# Fitting a minibinder to a Vibrionales globin

The chemical problem at this site was how to cover an oily surface without stranding the charges around it. The target, a globin domain-containing protein from Vibrionales, presented aliphatic and aromatic side chains alongside lysines, arginines and glutamates. Every structure and binding outcome here was computed, not measured.

The target sequence: MKPNELFYESFERCRIDQEFLESFLADFCEHNPRFSERFEKIGLEQQTKMLKASIILIHNSAGLSSVRNSVKKLGKRHKDLGMDISEQELNEWFNSLLNTVKKYDPHYNEQVEQAWAETLDAGLKIMKQECVVPHPVNQ

The starting binder: NKRLELILLVLQIKIDDAKVPEAKAKLEYAYSQVKYVYDNIDLISPRDTKRTMESALIVAIDYHAKYFVPSII

Modelled complex:
Amino acid sequence: MKPNELFYESFERCRIDQEFLESFLADFCEHNPRFSERFEKIGLEQQTKMLKASIILIHNSAGLSSVRNSVKKLGKRHKDLGMDISEQELNEWFNSLLNTVKKYDPHYNEQVEQAWAETLDAGLKIMKQECVVPHPVNQ
Amino acid sequence: NKRLELILLVLQIKIDDAKVPEAKAKLEYAYSQVKYVYDNIDLISPRDTKRTMESALIVAIDYHAKYFVPSII
């Protein structure tokens, strides 16, 4: 499985440590300032830990169908909390993640970028569907 | 094996974060089940490995959703 292997190798090279996560959060907040105040209340250490967990949890949707149902519940939870997360803001979350991977992965290239995108696609699609739109007939 | 390693990692993150004893216990149980599979991978079928991973991830995601302070994800 070439893309999945590229993802895990890149994930390991990035270390996804405090420096990576702070850079990711800073990039996202620069482009999405309404989240800066929210994250300030939480605290940087707590938010970076949750960010790392989010990356790990979302990528598992690609191969584990029961996990997809839980990601659905997570998206519904965001909506129920009134977070008002747009599809564009989820896209910007992923773009900030890629910007950070590019910065910290010394082997970053188009194939690595594609591996991150393909690996996270299933989970991000679920989040976009649950955060933005009412459930369609197949709900 | 890399997926199992990341599941153990995310469960550890949640265990370290947990302040509610019942929630912490659920996470620790899930961690122990995944650890058992990881340490005994040659003895456990791919189907049982998948089931254990899914059960543990459900616990981790449900914890994340319940105790997540509002953010993007």
């Amino acid at each position: 499985m070439k893309p999945n292997e590229l993802f895990y190798e890149s994930f390991e090279r990035c270390r996804i440590d405090q420096e990576f996560l702070e850079s990711f959060l800073a990039d996202f907040c620069e482009h999405n300032p309404r989240f800066s105040e929210r994250f300030e209340k939480i605290g940087l250490e707590q938010q970076t830990k949750m960010l790392k967990a989010s990356i790990i949890l979302i990528h598992n949707s690609a191969g584990l169908s029961s996990v997809r149902n839980s990601v659905k519940k997570l998206g519904k939870r965001h909506k129920d909390l009134g977070m008002d997360i747009s599809e564009q803001e989820l896209n910007e979350w992923f773009n900030s993640l890629l910007n950070t991977v590019k910065k910290y992965d010394p082997h970053y290239n188009e194939q690595v970028e594609q591996a991150w995108a393909e690996t996270l696609d299933a989970g991000l699609k679920i989040m976009k569907q649950e955060c933005v739109v009412p459930h369609p007939v197949n709900q | 094996n890399k997926r199992l390693e990341l599941i153990l990692l995310v469960l550890q993150i949640k265990i370290d974060d947990a302040k509610v004893p019942e929630a912490k216990a659920k996470l620790e149980y899930a961690y122990s089940q995944v650890k058992y599979v990881y340490d005994n991978i040659d003895l456990i079928s791919p189907r049982d490995t998948k089931r254990t991973m899914e059960s543990a991830l459900i616990v981790a995601i449900d914890y994340h959703a319940k105790y997540f302070v509002p953010s993007i994800i």

The binder met the target with its first helix, third helix and tail loop. At each step, a script mutated the incumbent, the best design so far. Mutations came in pairs, so their effects were hard to separate.

## The third helix and the tail

We begin with aspartate 62 to leucine and histidine 64 to leucine. The predicted verdict was strongly destabilizing for binding. Binder His64 had rested against target Met50, Leu57 and Leu74, while Asp62 only grazed the surface. The variant could not be placed with confidence, so contacts offered no explanation.

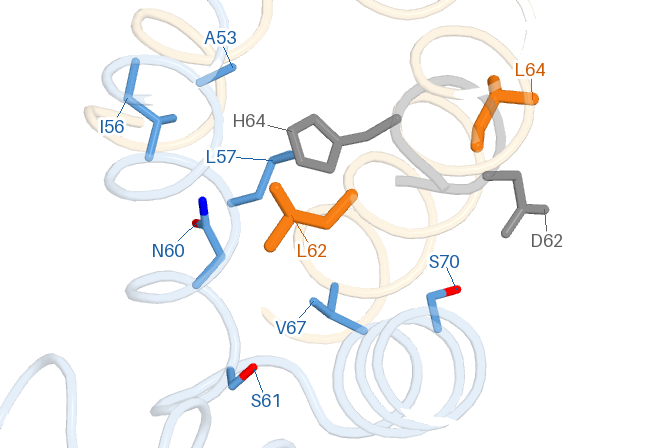
Histidine 64 and aspartate 62 to leucine, laid onto the earlier pose near target Leu57, Val67 and Ser70, with old side chains gray, new ones orange and target residues blue. Each close-up shows one of several predicted models, with close polar atoms joined by dashes; the discussion ignores those that don't recur across predictions.

From what the model said, isoleucine 13 to phenylalanine with isoleucine 72 to tyrosine likely had little effect on binding. Position 13 lost target Lys52. Binder Ile72 had nestled among target Phe28, Phe35, Ile85 and Trp93; the tyrosine instead lay against Gln47 and Leu51 and hydrogen-bonded to Ser54, perhaps in compensation.

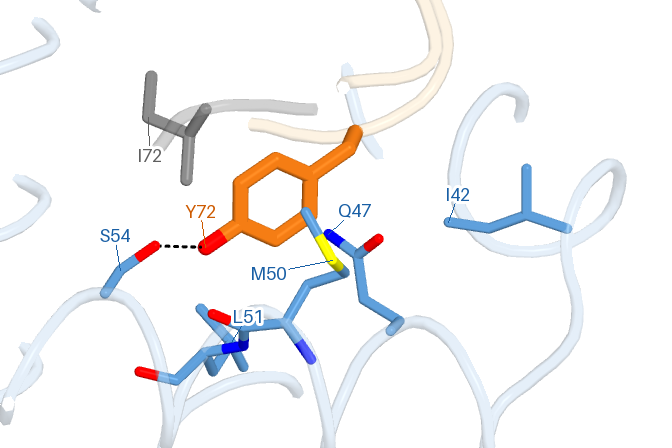
Isoleucine 72 to tyrosine near target Gln47, Leu51 and Ser54, with the old binder laid onto the new pose.

Serine 71 to valine with isoleucine 73 to threonine was, in summary, a neutral prediction. Valine gave up a hydrogen bond to target Gln47 and touched Ser54. The more polar threonine left target Ile58, Leu90 and Trp93 for Phe35, Arg38 and Met83, suggesting that the tail could settle in several ways.

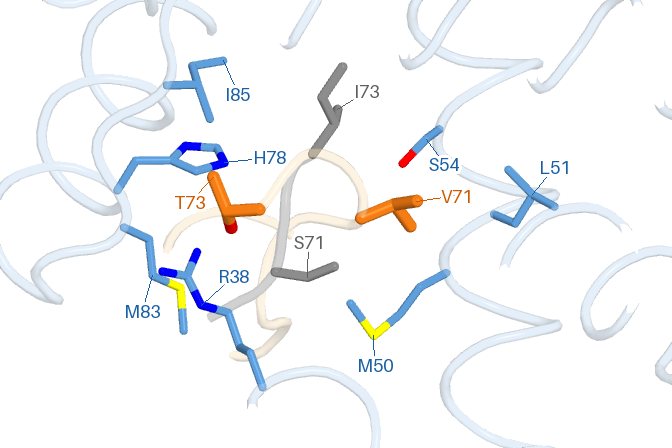
Isoleucine 73 to threonine and serine 71 to valine near target Arg38, Ser54 and Met83, with the old binder laid onto the new pose.

For valine 10 to isoleucine with isoleucine 72 to tyrosine, the computed verdict was severely destabilizing. Position 10 kept target Ala53, Ile56 and Leu57, but the tyrosine lost the aromatic cluster, touching Met83 and Ile85. Binder Glu5 also approached target Glu12, a possible repulsion. Since tyrosine had been tolerated earlier, it could not take sole blame.

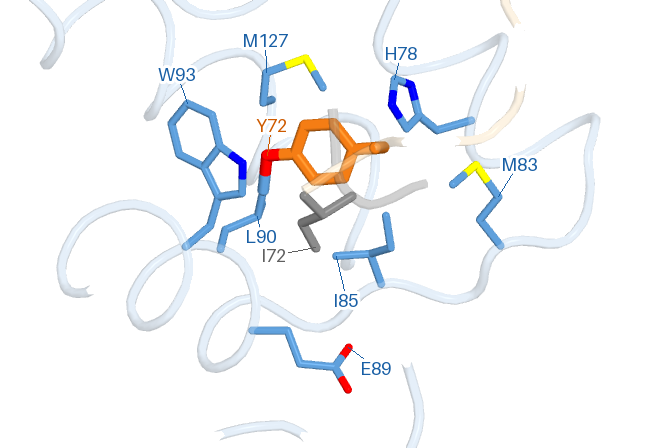
Isoleucine 72 to tyrosine near target Met83, Ile85 and Trp93.

The model suggested that alanine 60 to valine with isoleucine 73 to tyrosine left binding much the same. The larger valine reached target Leu57, while tyrosine kept Ser54 and Trp93 but lost Ile58 and Leu90. The hydrophobic gains and losses may have cancelled.

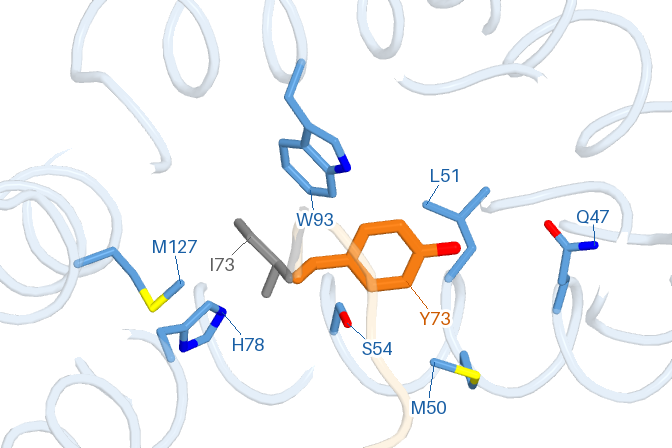
Isoleucine 73 to tyrosine near target Ser54 and Trp93.

## The helical faces

Valine 10 to leucine with alanine 65 to glutamate amounted to a neutral change in predicted binding. Leucine held target Ala53 and Ile56 but let go of Leu57. Glutamate traded packing against target Leu74 for a salt bridge with Arg77, whose benefit may have been offset by the lost packing.

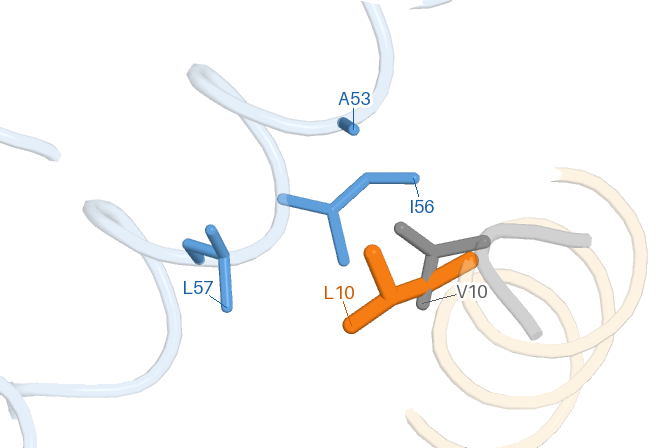
Valine 10 to leucine beside target Ala53, Ile56 and Leu57.

Isoleucine 13 to serine with alanine 65 to asparagine was judged destabilizing for modelled binding. Asparagine preserved the contacts with target Leu74 and Arg77. The small, polar serine lost target Lys52, and binder Leu9 lost target Ile56. Those same losses had been tolerated in the step with phenylalanine 13, so they did not fully explain the decline.

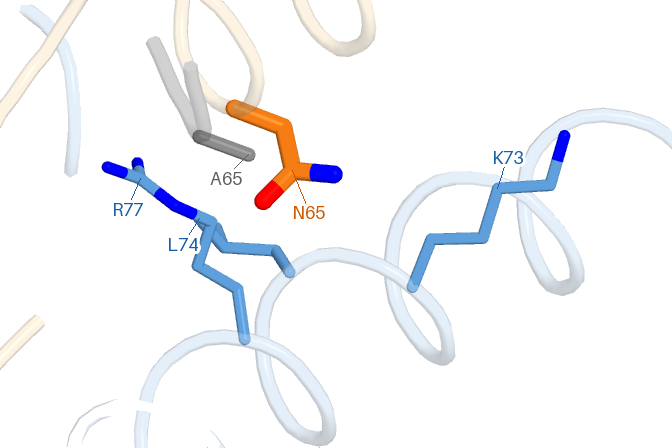
Alanine 65 to asparagine beside target Lys73, Leu74 and Arg77.

## The base of the tail

According to the model, phenylalanine 68 to tryptophan with valine 69 to proline likely enhanced binding. Phenylalanine had touched target Met50; the broader indole covered Lys49, Met50 and Ala53, and its backbone hydrogen-bonded to Arg77. Where valine had only brushed target Ile42, proline packed against Ile42 and Met50 and may have stiffened the loop. Both mutations were carried forward in the new incumbent.

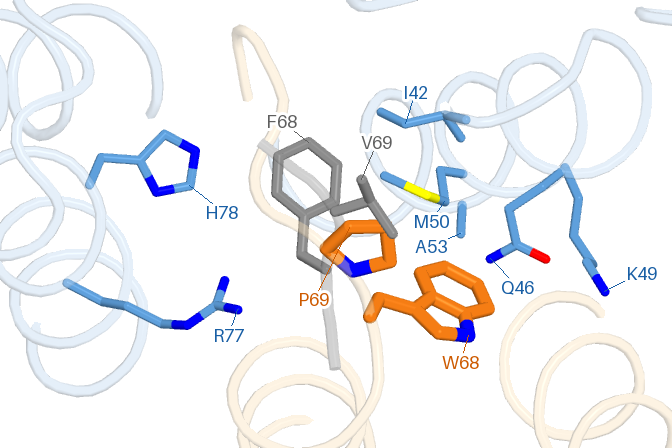
Phenylalanine 68 to tryptophan and valine 69 to proline near target Ile42, Lys49, Met50 and Ala53.

The summary for lysine 2 to proline with proline 69 to isoleucine was no real predicted change. Position 2 kept target Tyr8 but forfeited its salt bridge with Glu12, and isoleucine merely skimmed Ile42 and Met50. Neither the bridge nor proline 69 seemed indispensable, but the incumbent stayed.

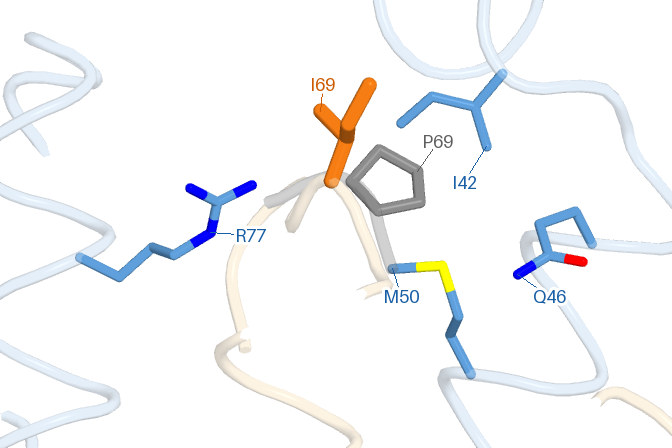
Proline 69 to isoleucine near target Ile42 and Met50.

Proline 70 to glutamate with serine 71 to glycine also drew a neutral computed verdict. Position 70 moved from target Leu81 and Met83 to Ile42. Glycine, lacking a hydroxyl, lost the hydrogen bond to target Gln47 but kept a backbone bond to His78.

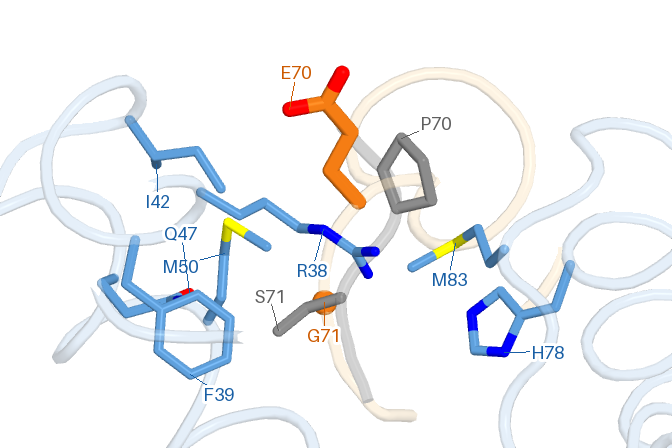
Proline 70 to glutamate and serine 71 to glycine near target Ile42, Gln47 and His78.

## The hydrophobic face and its charged rim

By the model's account, lysine 14 to arginine with isoleucine 61 to leucine likely diminished binding. Arginine stayed as peripheral as lysine, while leucine added target Val71 to Leu57 and Ser70. Elsewhere, binder Arg3 lost target Ala62 and Leu64, and binder Asp17 lost its packing on target Lys49. These losses may have outweighed the local gain.

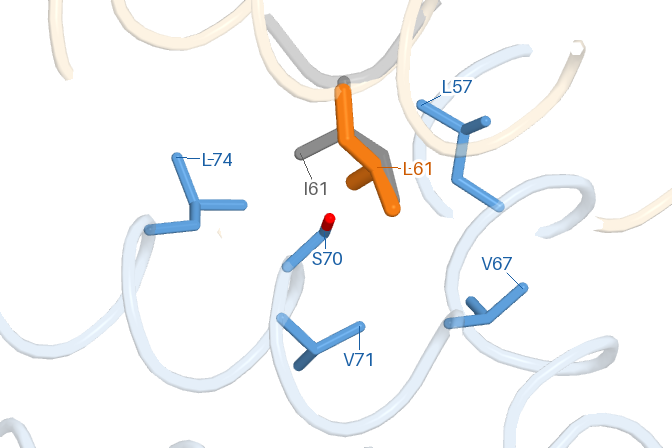
Isoleucine 61 to leucine near target Leu57, Ser70 and Val71.

Lysine 2 to arginine with alanine 65 to glutamate came out neutral in the prediction. Arginine stayed on target Tyr8 and swapped the Glu12 salt bridge for bridges with Glu5 and Glu9. Glutamate paired with target Lys73 and leaned on Arg77. Exposed charge pairs compete with water, which might explain the lack of reward.

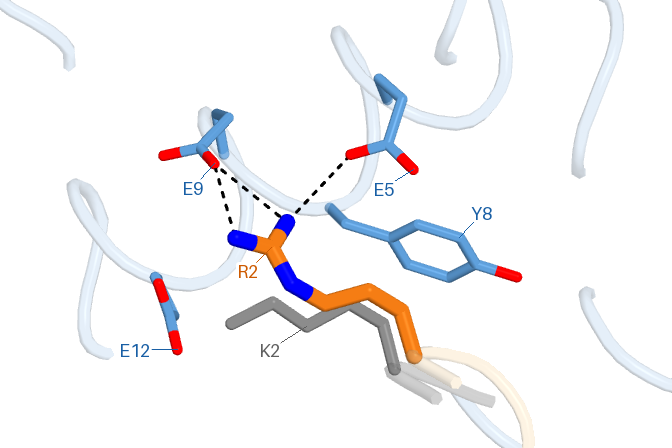
Lysine 2 to arginine near target Glu5, Tyr8, Glu9 and Glu12.

For lysine 2 to arginine with proline 70 to glutamate, the predicted verdict was stabilizing. Arginine bridged to target Glu9 in place of Glu12. Position 70 left target Leu81 and Met83 for Ile42 and Met50, presumably packing through its methylene groups. Binder His64 also gained target Ala53, Ser54 and Leu57. Each mutation had appeared in a neutral pair, so neither earned individual credit. Both joined the incumbent.

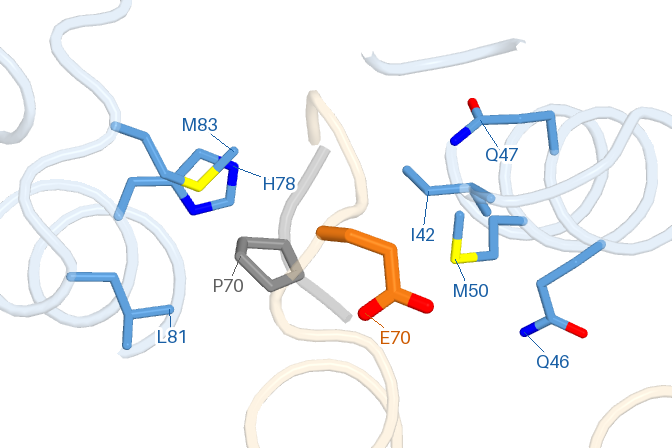
Proline 70 to glutamate near target Ile42, Met50, Leu81 and Met83.

The model indicated that leucine 57 to methionine with glutamate 70 to alanine likely made little difference to binding. Methionine, similarly oily, kept target Asn60 and Val67. Alanine exchanged target Ile42 and Met50 for Met83, so the glutamate appeared replaceable.

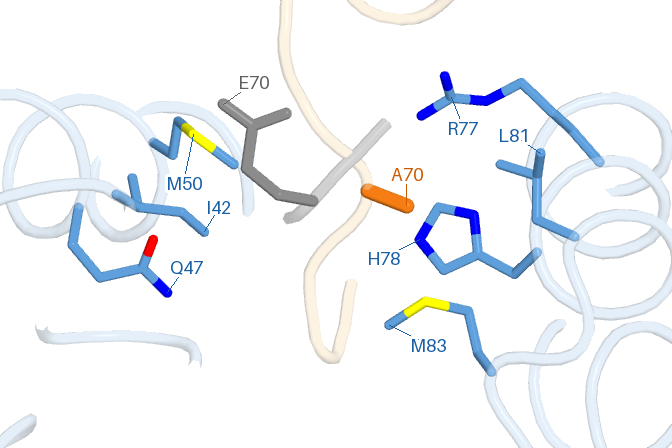
Glutamate 70 to alanine near target Ile42, Met50 and Met83.

Leucine 9 to phenylalanine with glutamate 70 to leucine was a large predicted setback. Phenylalanine added target Lys52 to Ile56, and leucine shifted from Ile42 and Met50 to Arg77, His78, Leu81 and Met83. Meanwhile, binder Leu6 lost target Tyr8 and His59, and binder Ile13 lost target Lys52. The ring may have disturbed the first helix, though the tail had also moved.

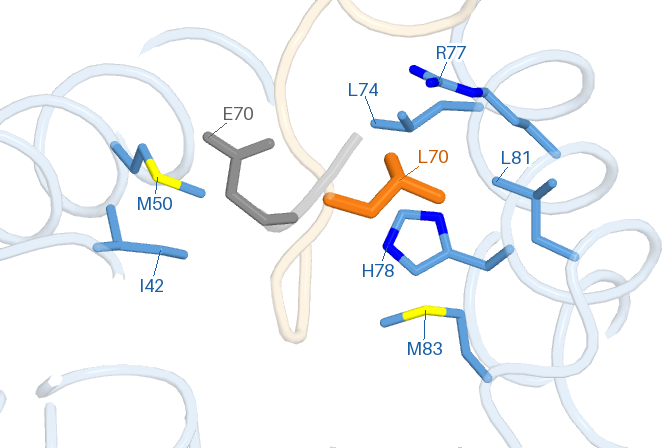
Glutamate 70 to leucine near target Arg77, His78, Leu81 and Met83.

Isoleucine 61 to leucine with alanine 65 to arginine received a computed verdict of stabilizing. Leucine again reached target Val71. Alanine had offered a backbone hydrogen bond to target Arg77; arginine lay along Lys73, Leu74 and Arg77, its long hydrocarbon stem perhaps mattering more than the like charges. This time, binder Arg3 gained backbone partners at target Asn60 and Ala62. Both mutations were retained in the incumbent.

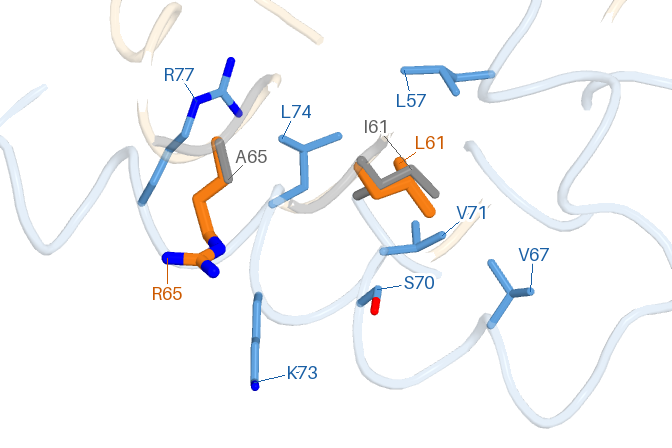
Isoleucine 61 to leucine and alanine 65 to arginine near target Val71, Lys73, Leu74 and Arg77.

From what the model said, leucine 61 to valine with glutamate 70 to lysine likely weakened binding. The shorter valine fell short of target Val71, and lysine lost Met50 and hardly met Ile42. Binder Arg3 also lost its hold on target Asn60. Any of these could have contributed, and the incumbent stood.

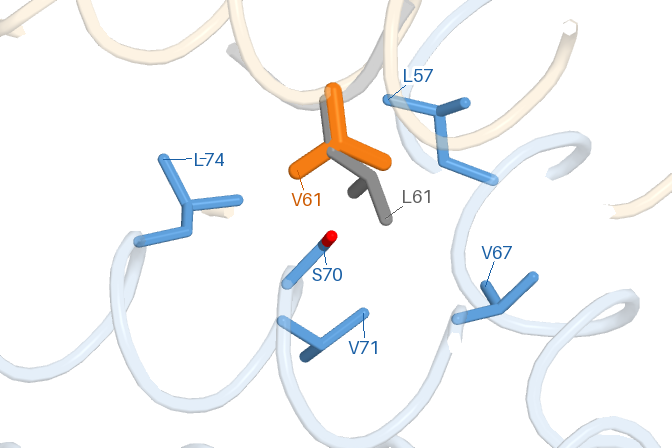
Leucine 61 to valine near target Leu57, Ser70 and Val71.

## The whole interface

The best design carried Arg2, Leu61, Arg65, Trp68, Pro69 and Glu70. It was predicted to bind far better than the start, with a confidently modelled interface.

Its sequence: NRRLELILLVLQIKIDDAKVPEAKAKLEYAYSQVKYVYDNIDLISPRDTKRTMESALIVALDYHRKYWPESII

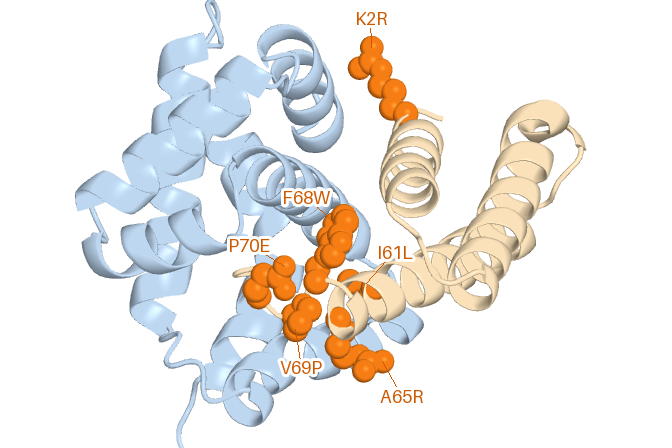
The final complex, with the target pale blue, the binder pale orange and side chains differing from the start as orange spheres.

The predictions favored a largely hydrophobic face with polar anchors. On the first helix, aliphatic Leu6, Leu9, Val10 and Ile13 covered target Tyr8, Phe11, Lys52, Ile56 and Leu57. Binder Arg2 met the target's glutamates, and Arg3 hydrogen-bonded around target Asn60. On the third helix, the favored combination placed leucine 61 against target Val71, histidine 64 against Ser54 and Leu57, and arginine 65 along Leu74. In the tail, it put a broad aromatic at 68 over target Met50 and isoleucines at 72 and 73 against Trp93 and its neighbors, although the tail tolerated several substitutions.

The predictions gave little reward for simply adding salt bridges at the rim. With the caveat that each was tested in a pair, they argued against leucine at 62 and 64, serine at 13, phenylalanine at 9 with leucine at 70, isoleucine at 10 with tyrosine at 72, arginine at 14, and valine at 61 with lysine at 70. Above all, they favored added packing that left the first helix well seated.